Designing a minibinder against a dinitrogenase cofactor biosynthesis domain

The target is a bacterial protein containing a dinitrogenase iron-molybdenum cofactor biosynthesis domain. Its site combines strands, loops and short stretches of helix, offering hydrophobic side chains, exposed backbone and scattered charges.

Target sequence: MKVILIGEHDKGLGTPFPASTVSGKRRRTIIADVGLNCALGNAFIFVMGGKTHPNDLTSMTAGFDVVVALGAVAENACIEQGISPTRLPHPAVRGQAQLAALRDGLGALAIRQRGGGQ

The binder is a 70-residue minibinder that meets this site with two helices.

Starting binder sequence: SKELREKKEILAALIRDYENHARAYEKVAAEAAKGPTKELELDLAQIAWYKTVLANQIRKKKREIRALEQ

Co-folded model of the target and the binder:
Amino acid sequence: MKVILIGEHDKGLGTPFPASTVSGKRRRTIIADVGLNCALGNAFIFVMGGKTHPNDLTSMTAGFDVVVALGAVAENACIEQGISPTRLPHPAVRGQAQLAALRDGLGALAIRQRGGGQ
Amino acid sequence: SKELREKKEILAALIRDYENHARAYEKVAAEAAKGPTKELELDLAQIAWYKTVLANQIRKKKREIRALEQ
Repeated sequence: MKVILIGEHDKGLGTPFPASTVSGKRRRTIIADVGLNCALGNAFIFVMGGKTHPNDLTSMTAGFDVVVALGAVAENACIEQGISPTRLPHPAVRGQAQLAALRDGLGALAIRQRGGGQ
Repeated sequence: SKELREKKEILAALIRDYENHARAYEKVAAEAAKGPTKELELDLAQIAWYKTVLANQIRKKKREIRALEQ
């Protein structure tokens, strides 16, 4: 079972999930803790002047069995391109209930991934 | 045209991100050479894969621009 996580954007840092960001650190920690194998992408790309444009999510998500949108912005971007993602909270959320939901959702995917895609 | 200008701006951003990923790959590879860890190996794999995503999108965007310039 191939899983991709779609975040919002990289704030112009040029890599989709830099370890130096709060969301990058939290996502790395949770994925390691639950043992999820996944690819990472962003729904938007920064262009000159701090503007964003949608990435080609259809091409990016091709060949994945599960597309997870991390937060509403990533979810809406997927839906606008005809992709039906699983929505989970963004890694930068501050609420403990939302962080627990993120961890539980990724943990459930890791269990399914190890169990052969039930 | 406005559409052509916008596509060229997106292409430039894709190329910038590709080059940034190439530099990030070299940096992480240098750290892995000093002391490999599972996390560093996963980072290298992710960066390499995302570079292929960007390369495909660059190729597609170049085709779109060429079609508009005809």

All structures here are models, and the effect of each change on binding is computed, not measured. Each step makes a pair of swaps in the binder and is compared with the running best, initially the starting design.

1. Q46F/Y50V is predicted to destabilize the complex greatly. On the binder's second helix, Gln46 hydrogen bonds to the backbone of target Leu40, while Tyr50 rests against target Met60. Phenylalanine cannot make that bond and lies against target Ala39 instead; the shorter valine only grazes Leu40. The binder also shifts, breaking the salt bridge between its Asp43 and target Arg28.

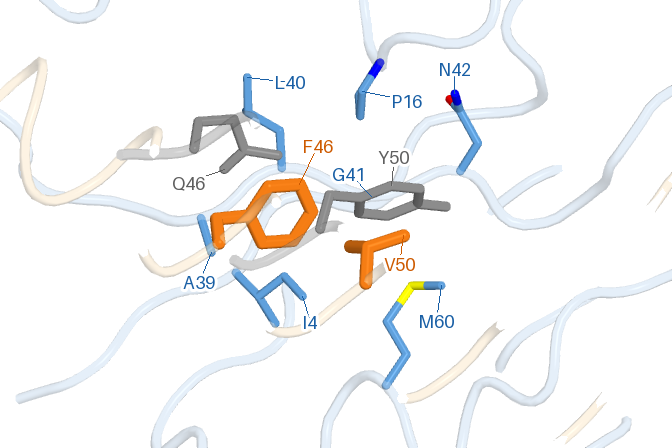
Q46F/Y50V near target Ala39, Leu40 and Met60, with old side chains in gray, new ones in orange and target residues in blue. Only one of the repeated predictions is pictured each time, with dashes for its possible hydrogen bonds; the discussion ignores those that don't recur across predictions.

2. E9D/Y50H is predicted to destabilize the complex. Position 9, on the first helix, stays at the fringe near target Val47. Binder His50 keeps the Met60 contact and adds a hydrogen bond to the target's Leu40 backbone. However, binder Trp49 loses its packing against target Ile4 and Ala39, which may cost more than the new bond supplies.

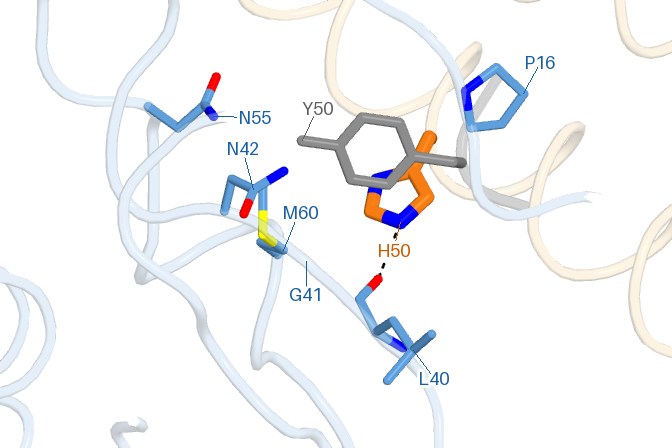
Y50H with target Leu40, Gly41 and Met60.

3. D17W/Q46V is predicted to destabilize the complex severely, and no reliable pose emerges. Binder Asp17 lies against target Ile45 and close to the like-charged target Asp10, so replacing it looks attractive. Tryptophan may be too bulky here, or valine's inability to hydrogen bond like Gln46 may be responsible. Without a pose, neither explanation can be checked.

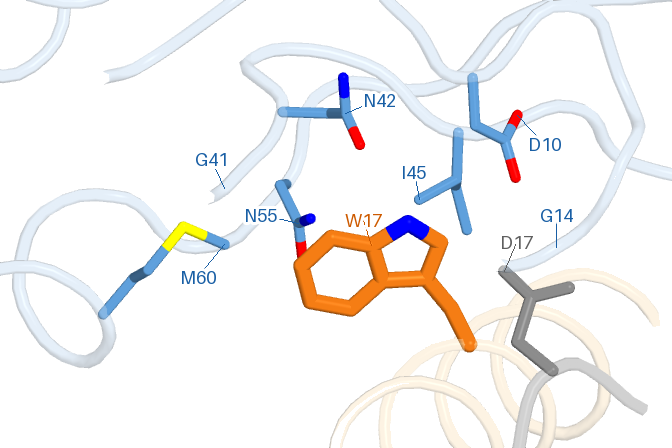
D17W near target Asp10, Gly14 and Ile45.

4. With D43M/Y50W, the prediction is again a much less stable complex, with no trustworthy placement of the binder. Methionine removes the charge that pairs binder Asp43 with target Arg28, and tryptophan puts a larger ring beside target Met60. Either could be at fault.

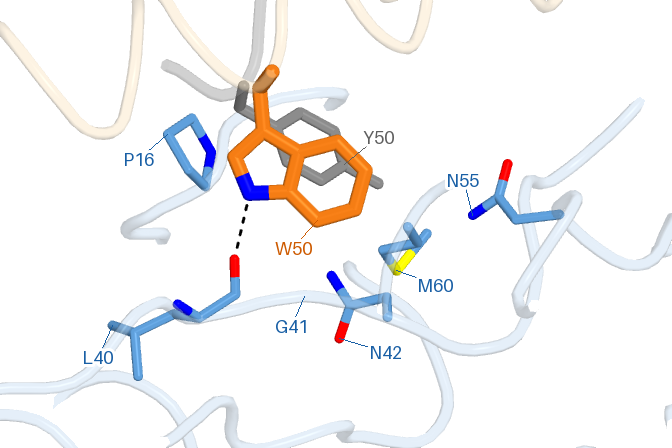
Y50W among target Pro16, Leu40 and Met60.

5. R16K/Q46A is predicted to destabilize the complex sharply. Binder Arg16, on the first helix, hydrogen bonds to the backbone of target Phe46, whereas lysine keeps the charge but finds no lasting partner. Alanine still touches target Leu40 but cannot bond to its backbone. The pose shifts, plausibly because each helix has lost a polar anchor.

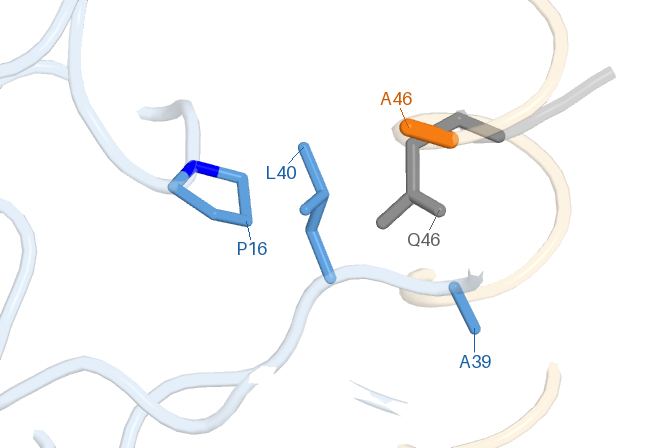
Q46A beside target Pro16, Ala39 and Leu40.

6. H21Q/V53F is predicted to stabilize the complex greatly, and it becomes the running best. Binder Gln21 preserves histidine's hydrogen bond to the backbone of target Gly14. On the second helix, Val53 packs only against target Met60, while phenylalanine also reaches Asn55 and Ser59. That broader coverage is a plausible source of the gain, though the swaps are not tested apart. The gain comes even though binder Gln46 loses its bond to Leu40 and Tyr50 leaves Met60.

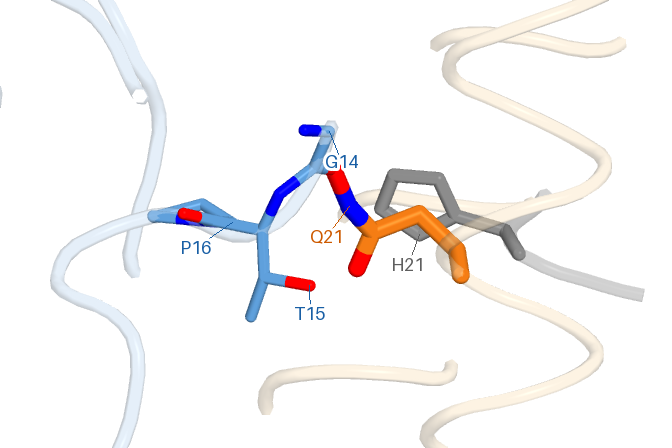
H21Q beside target Gly14, Thr15 and Pro16.

7. D17I/A24V is predicted to destabilize the complex heavily, leaving no dependable pose. Binder Asp17 now lies against target Gly14, and Ala24 only brushes target Thr15. Both replacements are branched near the backbone and could crowd this loop. As in step 3, removing the like charge near target Asp10 brings no evident benefit, although another swap again clouds the reading.

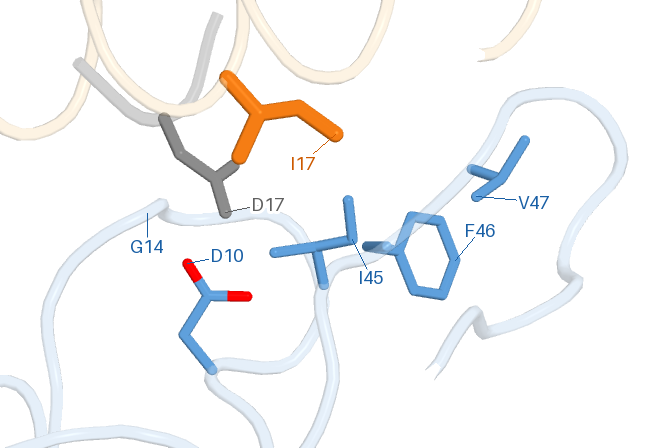
D17I, laid onto the earlier design's pose, near target Asp10, Gly14 and Ile45.

8. N20Y/Y50M is predicted to leave the stability of the complex about unchanged, so the running best stays. Binder Asn20 bonds to the backbone of target Leu13, but tyrosine there makes no steady contact. Binder Tyr50 lies against target Pro16 and Gly41 and bonds to Asn55, while methionine hardly reaches the surface. Gains elsewhere, including a salt bridge from binder Glu9 to target Lys51, may offset these losses.

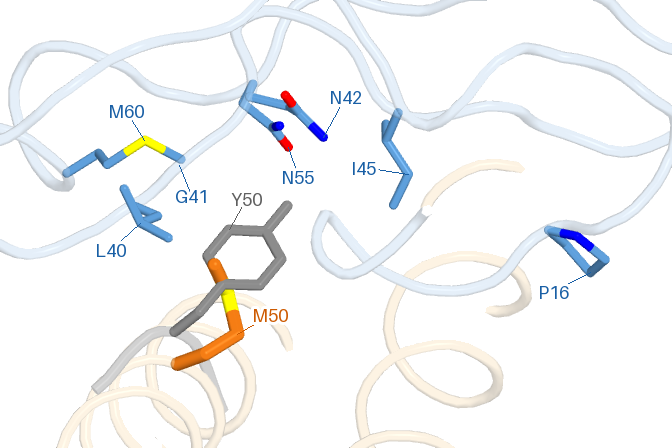
Y50M near target Pro16, Leu40, Gly41 and Asn55.

9. A24E/F53L is predicted to destabilize the complex. Binder Glu24 finds no stable partner, where alanine had been marginal already. Leucine at 53 keeps target Met60 but gives up Asn55 and Ser59. This suggests that hydrophobicity alone is insufficient and that the breadth of the ring matters.

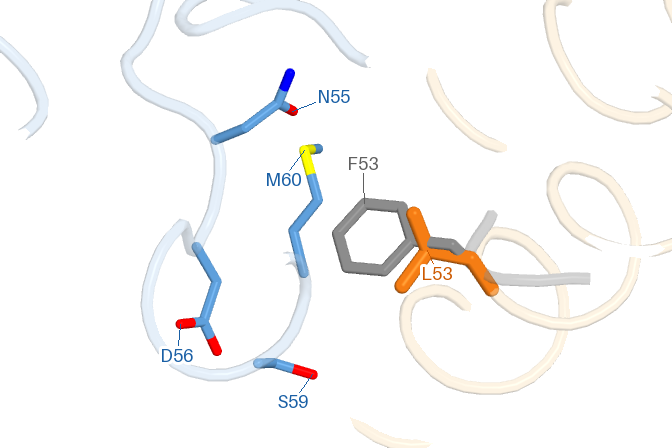
F53L with target Asn55, Ser59 and Met60.

10. For Q21P/F53Q, a large destabilization is predicted, and the binder cannot be placed with confidence. Proline cannot reproduce binder Gln21's bond to target Gly14 and tends to disrupt a helix. Glutamine at 53 replaces the ring over target Met60 with a flexible polar group. Both are credible causes.

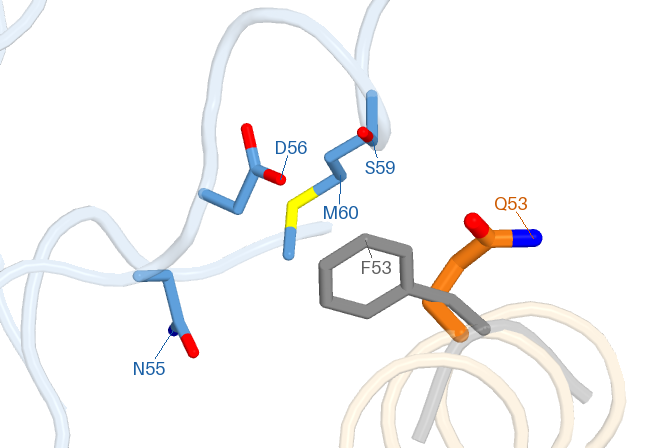
F53Q near target Asn55, Asp56, Ser59 and Met60.

11. E39Q/W49F is predicted to stabilize the complex and is carried forward as the running best. Both positions lie on the second helix. Binder Gln39 rests against target Arg28 as glutamate did, and Phe49 meets the same hydrophobic patch as tryptophan: target Ile4, Ala39, Met60 and Phe64. The smaller ring may fit more comfortably, but the contacts do not explain the gain, particularly as binder Asp43 loses a salt bridge to target Arg27.

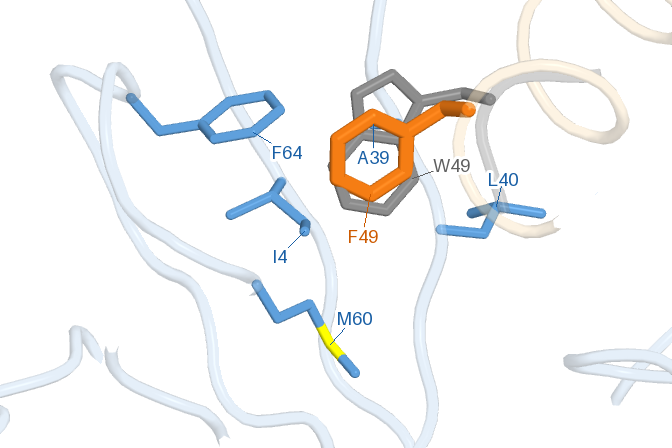
W49F among target Ile4, Ala39, Met60 and Phe64.

12. Q21K/Q46W is predicted to destabilize the complex. Binder Lys21 gains a salt bridge to target Asp10 but gives up glutamine's hydrogen bonds to Gly14 and Thr15. Binder Trp46 retains the bond that Gln46 now makes to the backbone of target Cys38 and adds packing against Ile31. The new contacts look favorable, so the lost bonds to the loop or the bulk of tryptophan may outweigh them.

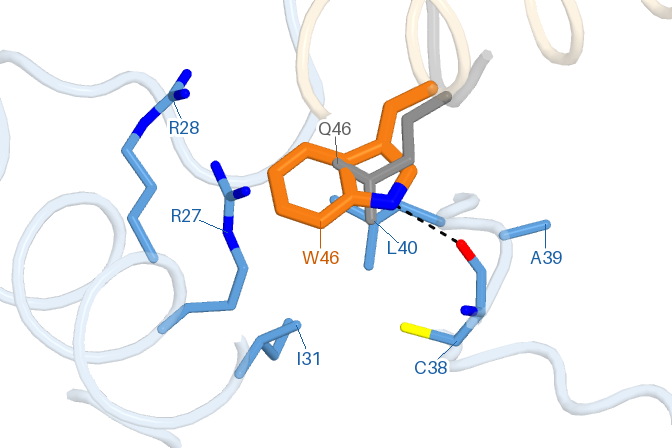
Q46W beside target Ile31, Cys38 and Leu40.

13. R16Q/F53V is predicted to destabilize the complex markedly. Like lysine in step 5, glutamine at binder position 16 fails to hold the backbone of target Phe46. Restoring valine at 53 shrinks a footprint spanning target Asn55, Asp56, Ser59 and Met60 to Met60 alone, and binder Phe49 loses touch with that methionine. Both swaps probably hurt, in unknown proportions.

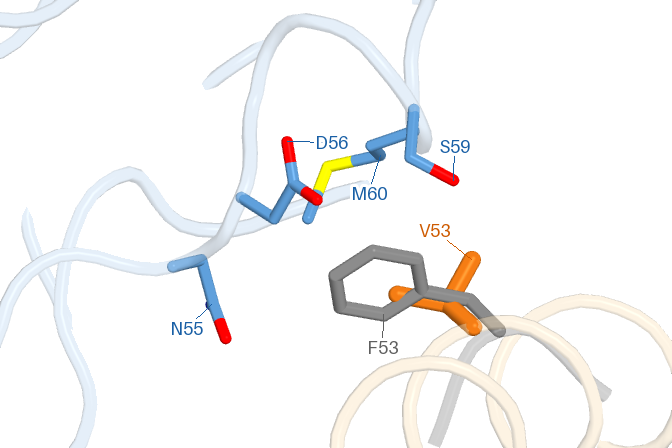
F53V with target Asn55, Asp56, Ser59 and Met60.

14. Q39E/Q57S is predicted to make little difference to the complex and is not kept. Glutamate at binder position 39 moves from target Arg28 to Ala32. Serine loses the faint contact that binder Gln57 has with target Asp56 and Ser59. Since undoing E39Q appears to cost little, W49F is the likelier contributor in step 11, although Q57S prevents a clean comparison.

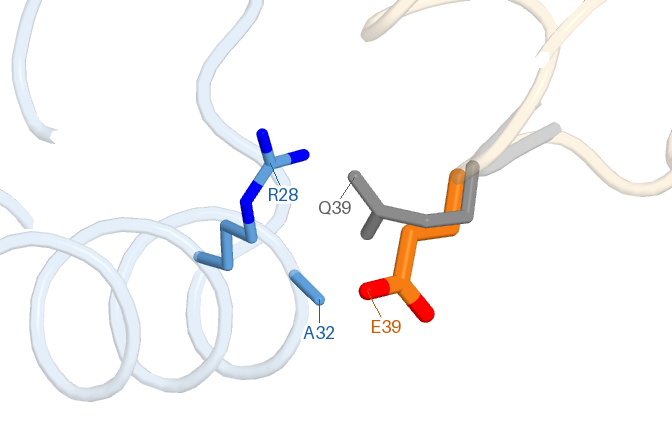
Q39E near target Arg28 and Ala32.

15. Under E9A/Y50K, the predicted stability of the complex is essentially preserved, and the running best is unchanged. Binder position 9 remains peripheral. Lys50 lies against target Leu40, abandoning tyrosine's contacts with Pro16, Gly41 and Asn55. Binder Gln21 loses its hydrogen bonds, but Asn20 gains one to target Gly14, and binder Ala13 and Asp17 settle against target Ile45, perhaps compensating.

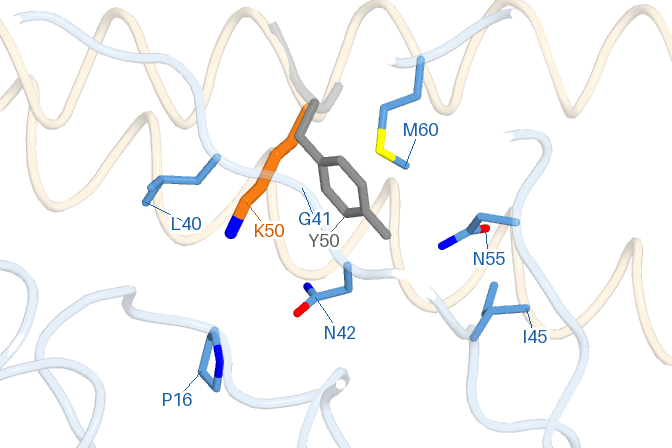
Y50K among target Pro16, Leu40, Gly41 and Asn55.

16. E9Y/F49L is predicted to destabilize the complex. Binder Tyr9 picks up packing against target Met48. Leucine at 49, however, only skims target Ala39 and no longer meets Ile4, Met60 or Phe64. A new contact at the edge probably cannot make up for leaving this hydrophobic patch uncovered.

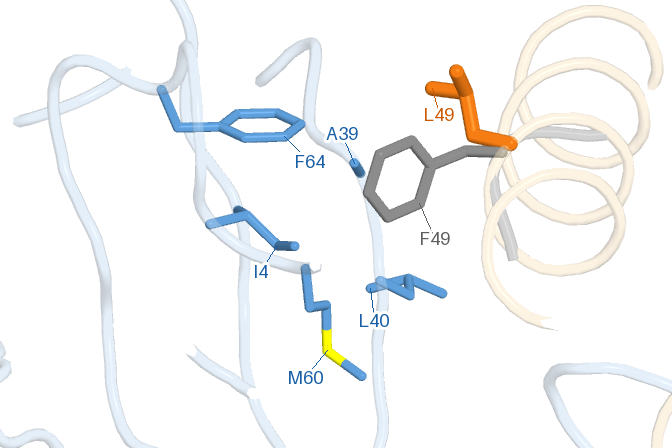
F49L near target Ile4, Ala39, Met60 and Phe64.

The best design overall comes from step 11 and carries H21Q/E39Q/W49F/V53F. It is predicted to form a much more stable complex than the starting design, and its interface is modelled with confidence.

Final binder sequence: SKELREKKEILAALIRDYENQARAYEKVAAEAAKGPTKQLELDLAQIAFYKTFLANQIRKKKREIRALEQ

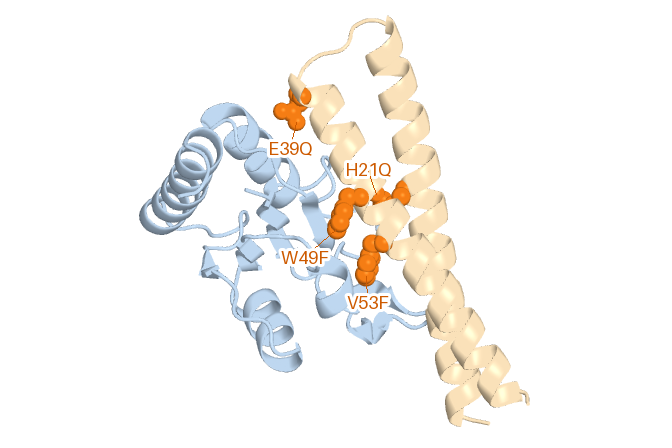
The whole final complex, with the target in pale blue, the binder in pale orange and side chains that differ from the start as orange spheres.

Because every step pairs two swaps, what this target wants from a binder has to be inferred from patterns. The predictions favor aromatic rings at binder positions 49 and 53, with phenylalanine at both. Phe49 covers target Ile4, Ala39, Met60 and Phe64, while Phe53 spreads from Met60 onto Asn55, Asp56 and Ser59. Designs with a smaller, nonaromatic replacement for either ring fare worse.

Around this core, the predictions favor polar side chains that reach the target's backbone: binder Arg16 to Phe46, Gln21 to Gly14, and Gln46 to Cys38. Every design replacing Arg16 or Gln46 loses ground, as does every one replacing Asp17, despite its like-charged neighbor. In the final model, binder Asp43 and Lys60 add salt bridges to target Arg28 and Asp56, and binder Ile10, Ala13 and Leu14 rest against target His53, Val47 and Ile45, respectively.

Binder positions 9, 20, 39 and 57 appear more forgiving. Position 50 accepts methionine or lysine once Phe53 is present, although earlier designs with valine, histidine or tryptophan there fall behind. The predictions argue against proline in the first helix, against hydrophobic replacements for the polar anchors, and against trading the aromatic core for contacts at the rim.